The starting design is a 75-residue minibinder whose fourth strand leads through a loop into a helix. It has no well-defined placement on its target, 1,4-dihydroxy-2-naphthoyl-CoA hydrolase from Bacteroides (the sequence may cover just one domain). All structures and outcomes here come from computer prediction, not measurement, and real binding may differ.

Target: MGNLGIQYTYASSGRIEAVMPVDKRTRQPFGILHGGATLALAETVAGMGSILICEPDEIIVGMQVSGNHLSSAHEGDTVRAVGTIIHKGRSSHVWNVDVFTSTDKLISSIRVVNSVLKKK

Starting binder: EEEIEYDDKNTYKFETYEKIGGVDFGVTIVYDKDDNDISLYLSDFDSSGVSPEDIFRIFKKYKKKLLKLIDKDKN

Computed backbone of the complex, before any changes:
Amino acid sequence: MGNLGIQYTYASSGRIEAVMPVDKRTRQPFGILHGGATLALAETVAGMGSILICEPDEIIVGMQVSGNHLSSAHEGDTVRAVGTIIHKGRSSHVWNVDVFTSTDKLISSIRVVNSVLKKK
Amino acid sequence: EEEIEYDDKNTYKFETYEKIGGVDFGVTIVYDKDDNDISLYLSDFDSSGVSPEDIFRIFKKYKKKLLKLIDKDKN
């Protein structure tokens, strides 16, 4: 699972944004962003979002990641993920993560569910 | 230039700089009193952002600092 180059640019209690380059770490052979890398981006972004808002005695564990790949991004671009929390429950967080090209074309819309557990 | 700016309504704003990995980032933190929430913006630079460890550190650092100043202002 190597370093995908994910870097954060915005954070709030219900929104988090990050960028990720489309390069040899994240692309398929023909210079198109790998769908699996997009899912990893979404899971990573939502995980960080949950970590920022959970209590010190809570831990965040990924539970589900699902979504739709709607379009393509090409090598040389940098995609932007926008995570927005849609449910902050006592035991779970549900995030929507939309991924855009540098020209704001939506390429994926992904739902991430995180479990919230108490530390022992 | 590292001063906290107060909005006399419901919003507090703090603008500063952080050097992270040898790069200077402009940092803008906004607190919305009605939502009891902070927003942290890192100004720009091409596709640049910060690592998970750095965003966590900065977010928690300035959240604590800003809330402390708001509490002092109320008293």
């Amino acid at each position: 699972m190597g370093n995908l180059g994910i870097q954060y640019t915005y954070a709030s209690s219900g929104r988090i944004e990050a960028v990720m380059p489309v390069d040899k770490r994240t692309r398929q052979p023909f210079g198109i962003l790998h769908g699996g890398a997009t899912l990893a981006l979404a899971e990573t972004v939502a995980g960080m979002g949950s970590i920022l808002i959970c209590e010190p005695d809570e831990i965040i564990v990924g539970m589900q990641v699902s979504g739709n790949h709607l379009s393509s991004a090409h090598e040389g671009d940098t995609v932007r993920a926008v995570g927005t929390i849609i449910h902050k429950g006592r035991s779970s967080h549900v995030w929507n993560v939309d991924v855009f090209t540098s020209t704001d074309k939506l390429i994926s819309s992904i739902r991430v569910v995180n479990s919230v557990l108490k530390k022992k | 230039e590292e001063e906290i700016e107060y909005d006399d309504k419901n919003t507090y704003k703090f603008e500063t700089y952080e050097k992270i990995g040898g790069v200077d980032f402009g940092v803008t933190i906004v607190y919305d009193k009605d939502d009891n929430d902070i927003s942290l913006y890192l100004s720009d630079f091409d596709s640049s952002g910060v690592s998970p460890e750095d965003i966590f550190r900065i977010f928690k650092k300035y959240k604590k600092k800003l809330l402390k100043l708001i509490d002092k202002d109320k008293n």

## Design 1

Q: What does D37V + Y41H + V50M + F59N do to the starting binder?

A: Predicted affinity is lower. The swaps fall in the fourth strand (37 and 41), the loop (50) and the helix (59). Neither version docks convincingly, so contacts cannot explain the drop. The start remains the best design so far.

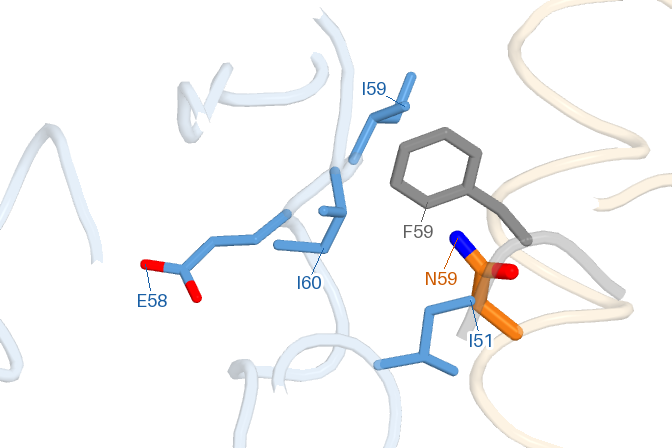
F59N near target I51, E58, I59 and I60, with the old binder laid onto the new pose; the old side chain is gray, the new one orange and the target's residues blue. Only one of the repeated predictions is pictured each time, with dashes for its possible hydrogen bonds; a bond that most other predictions lack is treated as absent in the text.

## Design 2

Q: How does the starting binder fare with D37T + Y41M + S48H + F59I?

A: The result is inferior by the score. Strand, loop and helix all change again, including a smaller hydrophobic side chain at binder position 59. There is still no reliable placement from which to read a cause, and the swaps are dropped.

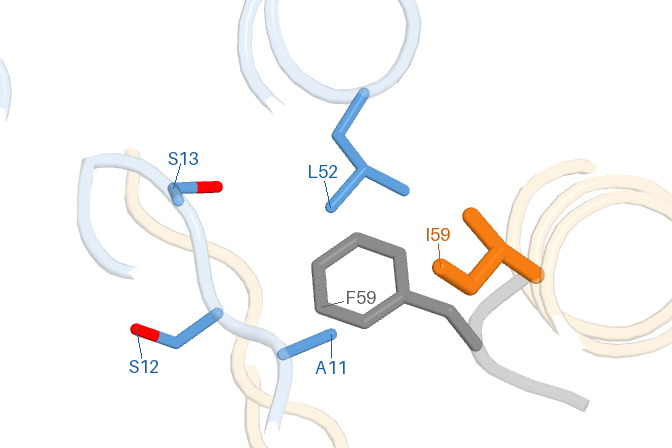
F59I with target A11, S12, S13 and L52.

## Design 3

Q: What comes of I38F + Y41R, both in the fourth strand?

A: The pair is predicted to be highly advantageous. The binder now has a defined pose, in which its R41 lies against target Y10 and forms a salt bridge with target E17. Arginine suits such a spot, with a long stem to cover the ring and a positive tip to meet the acid. Binder F38 only grazes target A11, S12 and S13, though its share of the gain cannot be separated. Both swaps carry forward into the best design so far.

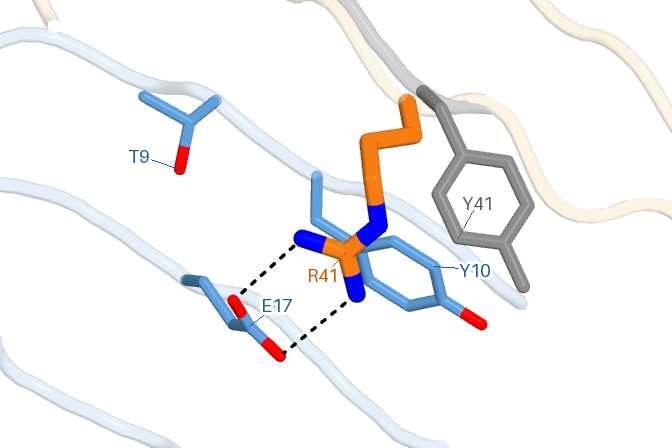
Y41R with target T9, Y10 and E17.

## Design 4

Q: What happens when D37W + F38M is added to design 3?

A: This is predicted to be damaging. Binder D37 hydrogen-bonds to both the side chain and the backbone of target S13. Tryptophan keeps the backbone bond and leans on target S12, but gives up the other bond, which may be the cost. Binder M38 makes the same faint contacts as F38. Design 3 stays.

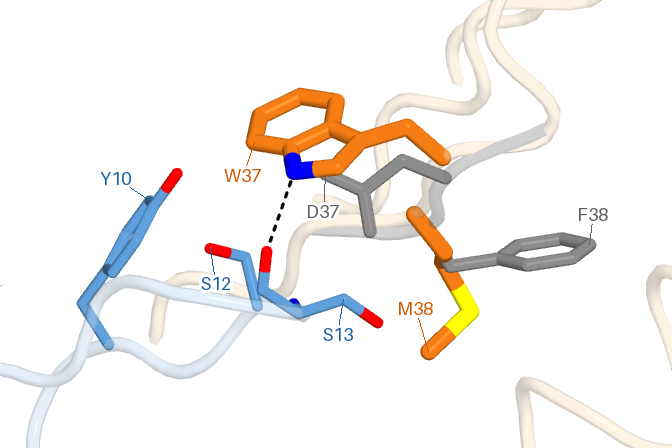
D37W and F38M with target Y10, S12 and S13.

## Design 5

Q: How does R41W + S48T compare with design 3?

A: Predicted affinity is much lower. Binder W41 still covers target Y10, but an uncharged ring cannot form the salt bridge to target E17, the likeliest loss. In the loop, T48 brushes target T9 and no longer Q7. New packing of binder I55 on target A11 does not make up the difference, and neither swap is kept.

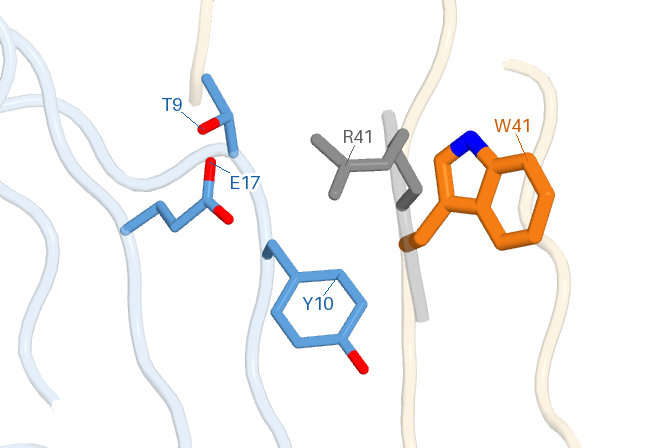
R41W with target T9, Y10 and E17.

## Design 6

Q: What is the effect of G49N + F56L on design 3?

A: By the score, it is far inferior, and the binder loses its defined pose. Its G49 had a backbone hydrogen bond to target Q7, while its F56 rested on target I51 and L52. Asparagine may restrict a loop that needs glycine's flexibility, or leucine may cover the hydrophobic patch less fully. Both swaps are discarded.

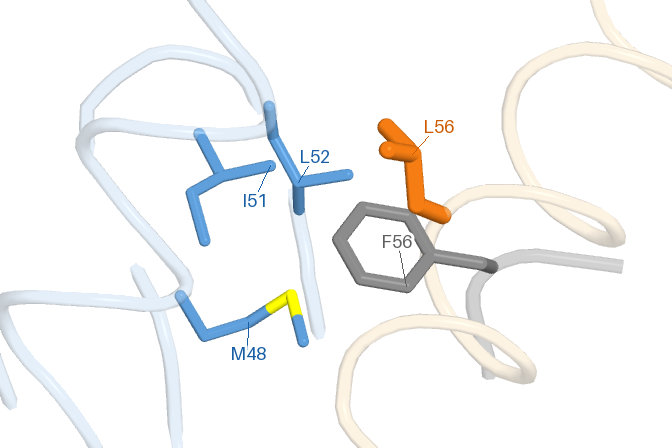
F56L with target M48, I51 and L52.

## Design 7

Q: Where does R41S + G49P leave design 3?

A: Predicted affinity falls sharply, and no dependable placement remains. Serine at binder position 41 is too short to span target Y10 and reach E17. Proline stiffens the loop and removes the backbone NH at position 49, which had been bonded through its backbone to target Q7. Either could be responsible, and design 3 stands.

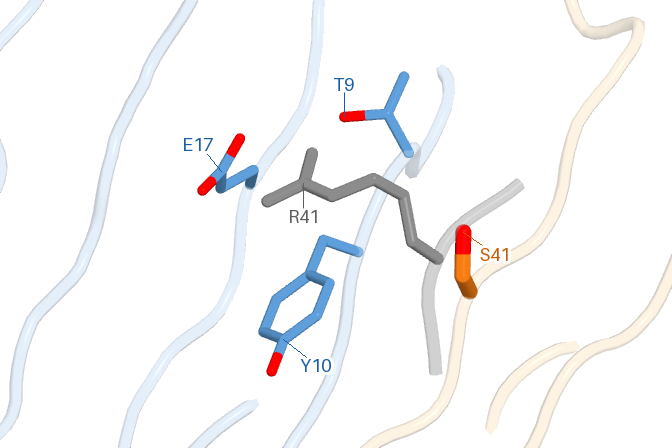
R41S with target T9, Y10 and E17.

## Design 8

Q: What follows from making R41P + V50F + I55R + F59Y in design 3?

A: The set is predicted to be severely damaging, and the docking becomes uncertain. Proline fits strands poorly and removes the charge that met target E17. Binder V50 had paired backbones with target Y8, I55 had packed on that same tyrosine, and F59 on target A11. Bringing charge and polarity to those helix contacts may add to the harm, but no single cause can be picked out. Nothing carries forward.

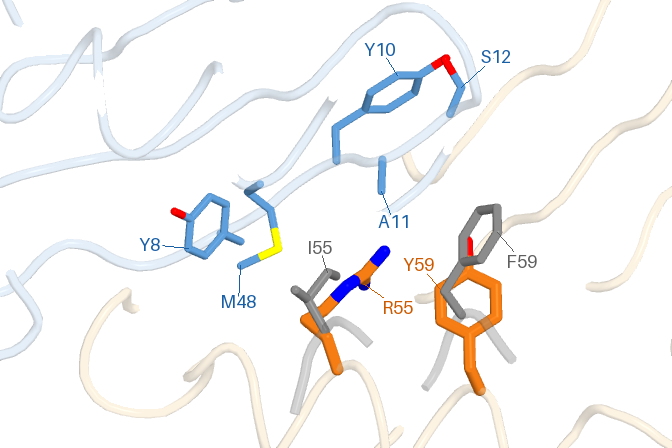
F59Y and I55R with target Y8, Y10, A11, S12 and M48, the variant laid onto the earlier design's pose.

## Design 9

Q: What if design 3 takes R41Y + S51A, restoring the original tyrosine?

A: Predicted affinity is far lower. Binder Y41 packs on target Y10 without the salt bridge to E17, and a new hydrogen bond from binder S39 to target Y10 does not compensate. Loop position 51 only skims target Y8 as either serine or alanine, so the missing arginine is the more plausible cause. Design 3 is retained.

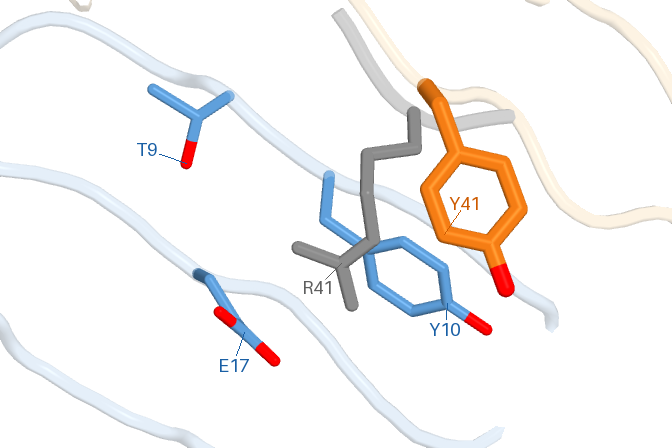
R41Y with target T9, Y10 and E17.

## Design 10

Q: How does design 3 respond to F38N + R41E?

A: The variant is greatly inferior by the score. Its pose shifts, perhaps because an acid now replaces the partner of acidic target E17. Binder E41 hydrogen-bonds to target Y10 and packs on Y10 and S12, while N38 just grazes target S13.

The strand slips along the target: binder L40 now pairs with target S13, and L42 with target A11. Binder D37 loses its bonds to target S13, and S39 its packing on target Y10. The swaps are set aside.

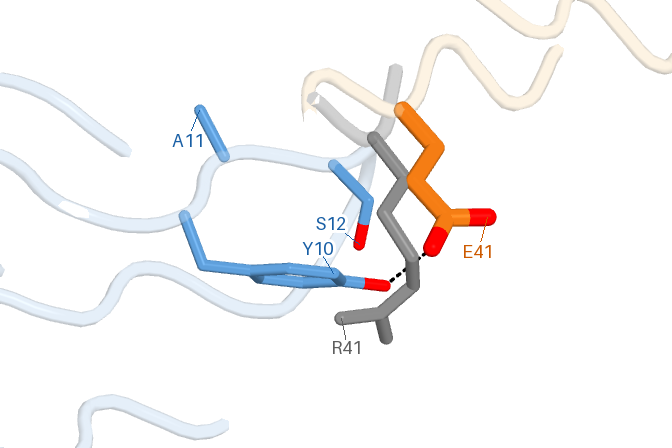
R41E with target Y10, A11 and S12, the old binder laid onto the new pose.

## Design 11

Q: What does R41M + S48Y bring to design 3?

A: It lowers predicted affinity. Methionine resembles arginine's stem and still lies on target Y10, but has no charge for target E17. Binder Y48 touches target Q7 and T9 as lightly as serine does, and binder I55 gains packing on target A11. Shape alone seems insufficient at position 41, and design 3 remains the best design so far.

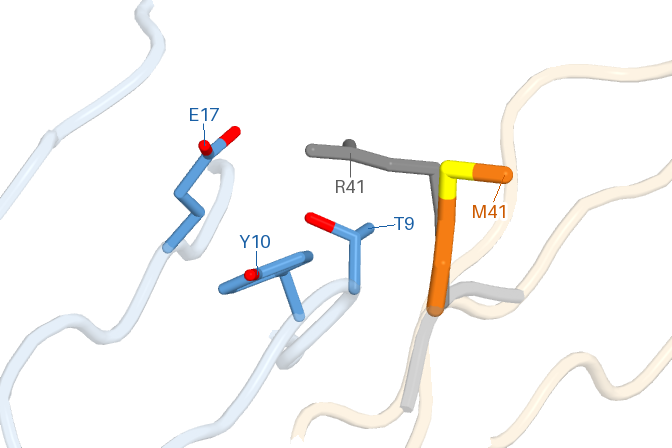
R41M with target T9, Y10 and E17.

## Design 12

Q: How does L40H + F56Y play out in design 3?

A: These swaps are predicted to be very damaging, leaving the binder without a settled position. Its L40 had paired backbones with target A11, and its F56 had covered target I51 and L52. A polar histidine might unsettle the strand, or tyrosine's hydroxyl might disturb the patch; this design cannot tell them apart. The pair is dropped.

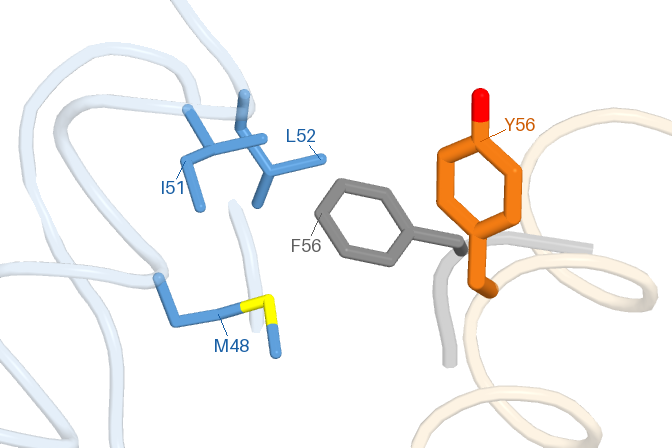
F56Y with target M48, I51 and L52, the variant laid onto the earlier design's pose.

## Design 13

Q: What results from P52A + F56Y in the helix of design 3?

A: Predicted affinity is higher. Binder Y56 keeps the packing on target I51 and L52, while A52 touches target Y8 and M48 more lightly than proline did. Binder S39 gains packing on target S12, and I55 on target A11, so the binder may be settling differently against the surface.

Neither swap can be credited alone, but tyrosine evidently can fit at 56, which points suspicion at L40H in design 12. Both swaps carry forward, making this the best design so far.

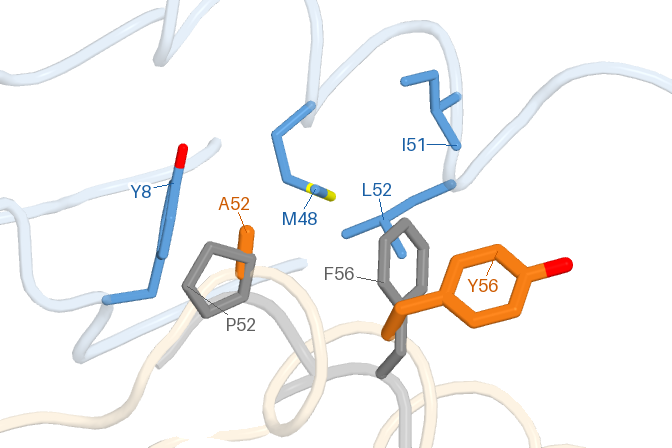
F56Y and P52A with target Y8, M48, I51 and L52.

## Design 14

Q: What happens on adding L40M + L42V + S47G + I55L to design 13?

A: The combination is superior by the score. Binder M40 and V42 preserve the backbone pairing with target A11 and T9, and valine, a good strand former, also packs on T9. Binder L55 keeps isoleucine's contacts with target Y8, A11 and M48 and reaches L52 too. Binder A52 now packs on target Y8, and Y56 on target M48.

In the loop, G47 merely brushes target T9, and G49 loses its bond to target Q7. Fuller hydrophobic packing plausibly outweighs that loss. All four swaps join the best design so far.

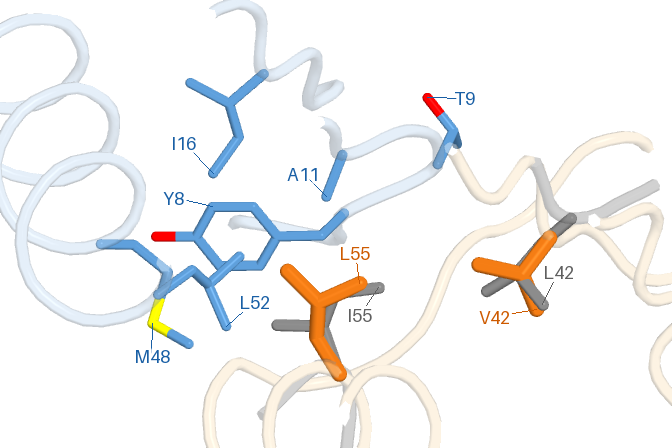
I55L and L42V with target Y8, T9, A11, I16, M48 and L52.

## Design 15

Q: How does D37Q + M40I + G49N + A52K compare with design 14?

A: Predicted affinity drops steeply, and the pose is no longer trustworthy. The swaps replace the binder aspartate bonded to target S13, put a branched side chain opposite target A11, and bring a long, charged lysine to the contact with target Y8 and M48. The loop also loses G49, as in designs 6 and 7. Any of these may contribute, and design 14 stays.

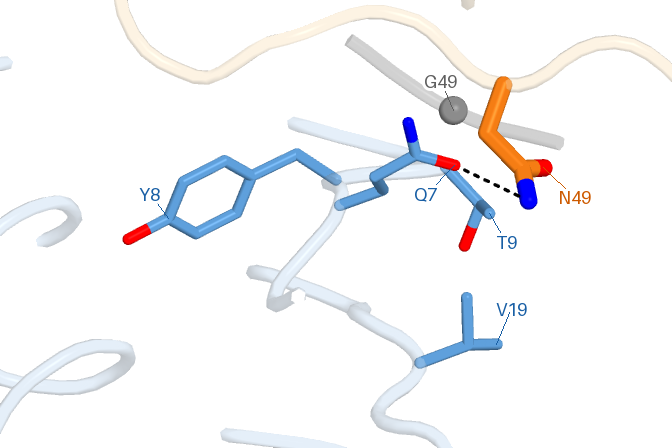
G49N with target Q7, Y8, T9 and V19.

## Design 16

Q: What does S39G + D71K do to design 14?

A: It is predicted to be tolerated, with little change. Binder S39 rests on target Y10 and S12, whereas glycine only skims Y10, A11 and S12, suggesting that this packing adds little. Binder position 71, farther along the helix, has no lasting target contact with either charge. With no gain, the swaps are not kept.

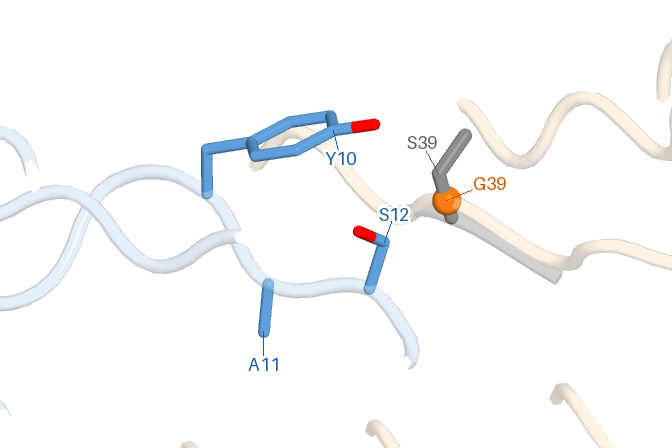
S39G with target Y10, A11 and S12.

## Design 17

Q: What is the effect of K19N + S48E on design 14?

A: Predicted affinity is about the same. Binder position 19, in the second strand, makes no persistent contact with the target before or after. Binder E48 packs on target Q7, which serine only grazes, yet the closer contact brings no clear benefit. Design 14 stays.

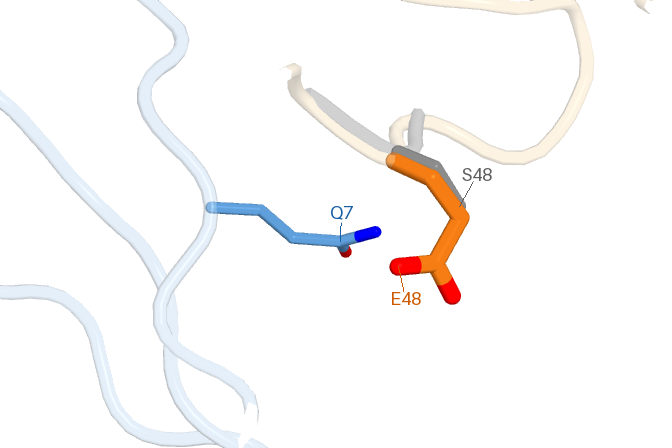
S48E with target Q7.

## What the predictions favor

Design 14 is the best overall, with a confidently modelled interface and far higher predicted affinity than the start. It carries I38F + L40M + Y41R + L42V + S47G + P52A + I55L + F56Y.

Final binder: EEEIEYDDKNTYKFETYEKIGGVDFGVTIVYDKDDNDFSMRVSDFDGSGVSAEDLYRIFKKYKKKLLKLIDKDKN

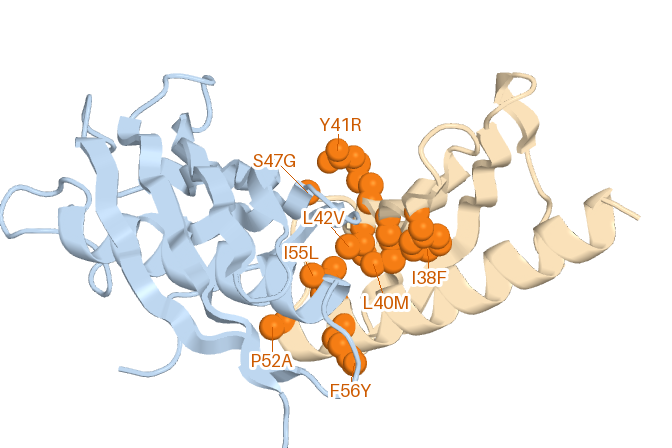
The whole final complex, with the target pale blue, the binder pale orange and side chains that differ from the start as orange spheres.

The predictions favor a binder that pairs its backbone with the target's strand: binder M40 with target A11, V42 with target T9, and loop residue V50 with target Y8. Nonpolar side chains suit these positions. Arginine is favored at binder position 41, covering target Y10 and meeting E17; every design that replaces it fares worse, though always alongside other swaps. Aspartate at 37 supplies hydrogen bonds to target S13.

The binder's helix should cover target Y8, A11, M48, I51 and L52 with a largely hydrophobic face: a small alanine at 52, leucine at 55, and aromatic rings at 56 and 59. Binder K60 adds a hydrogen bond to the backbone of target L52. Binder positions 19, 39, 48 and 71 appear to allow some variation.

The predictions argue against a neutral or acidic residue at binder position 41. More tentatively, since these swaps all come in groups, they also discourage histidine at 40, replacing glycine at 49, and charged side chains at 52 or 55.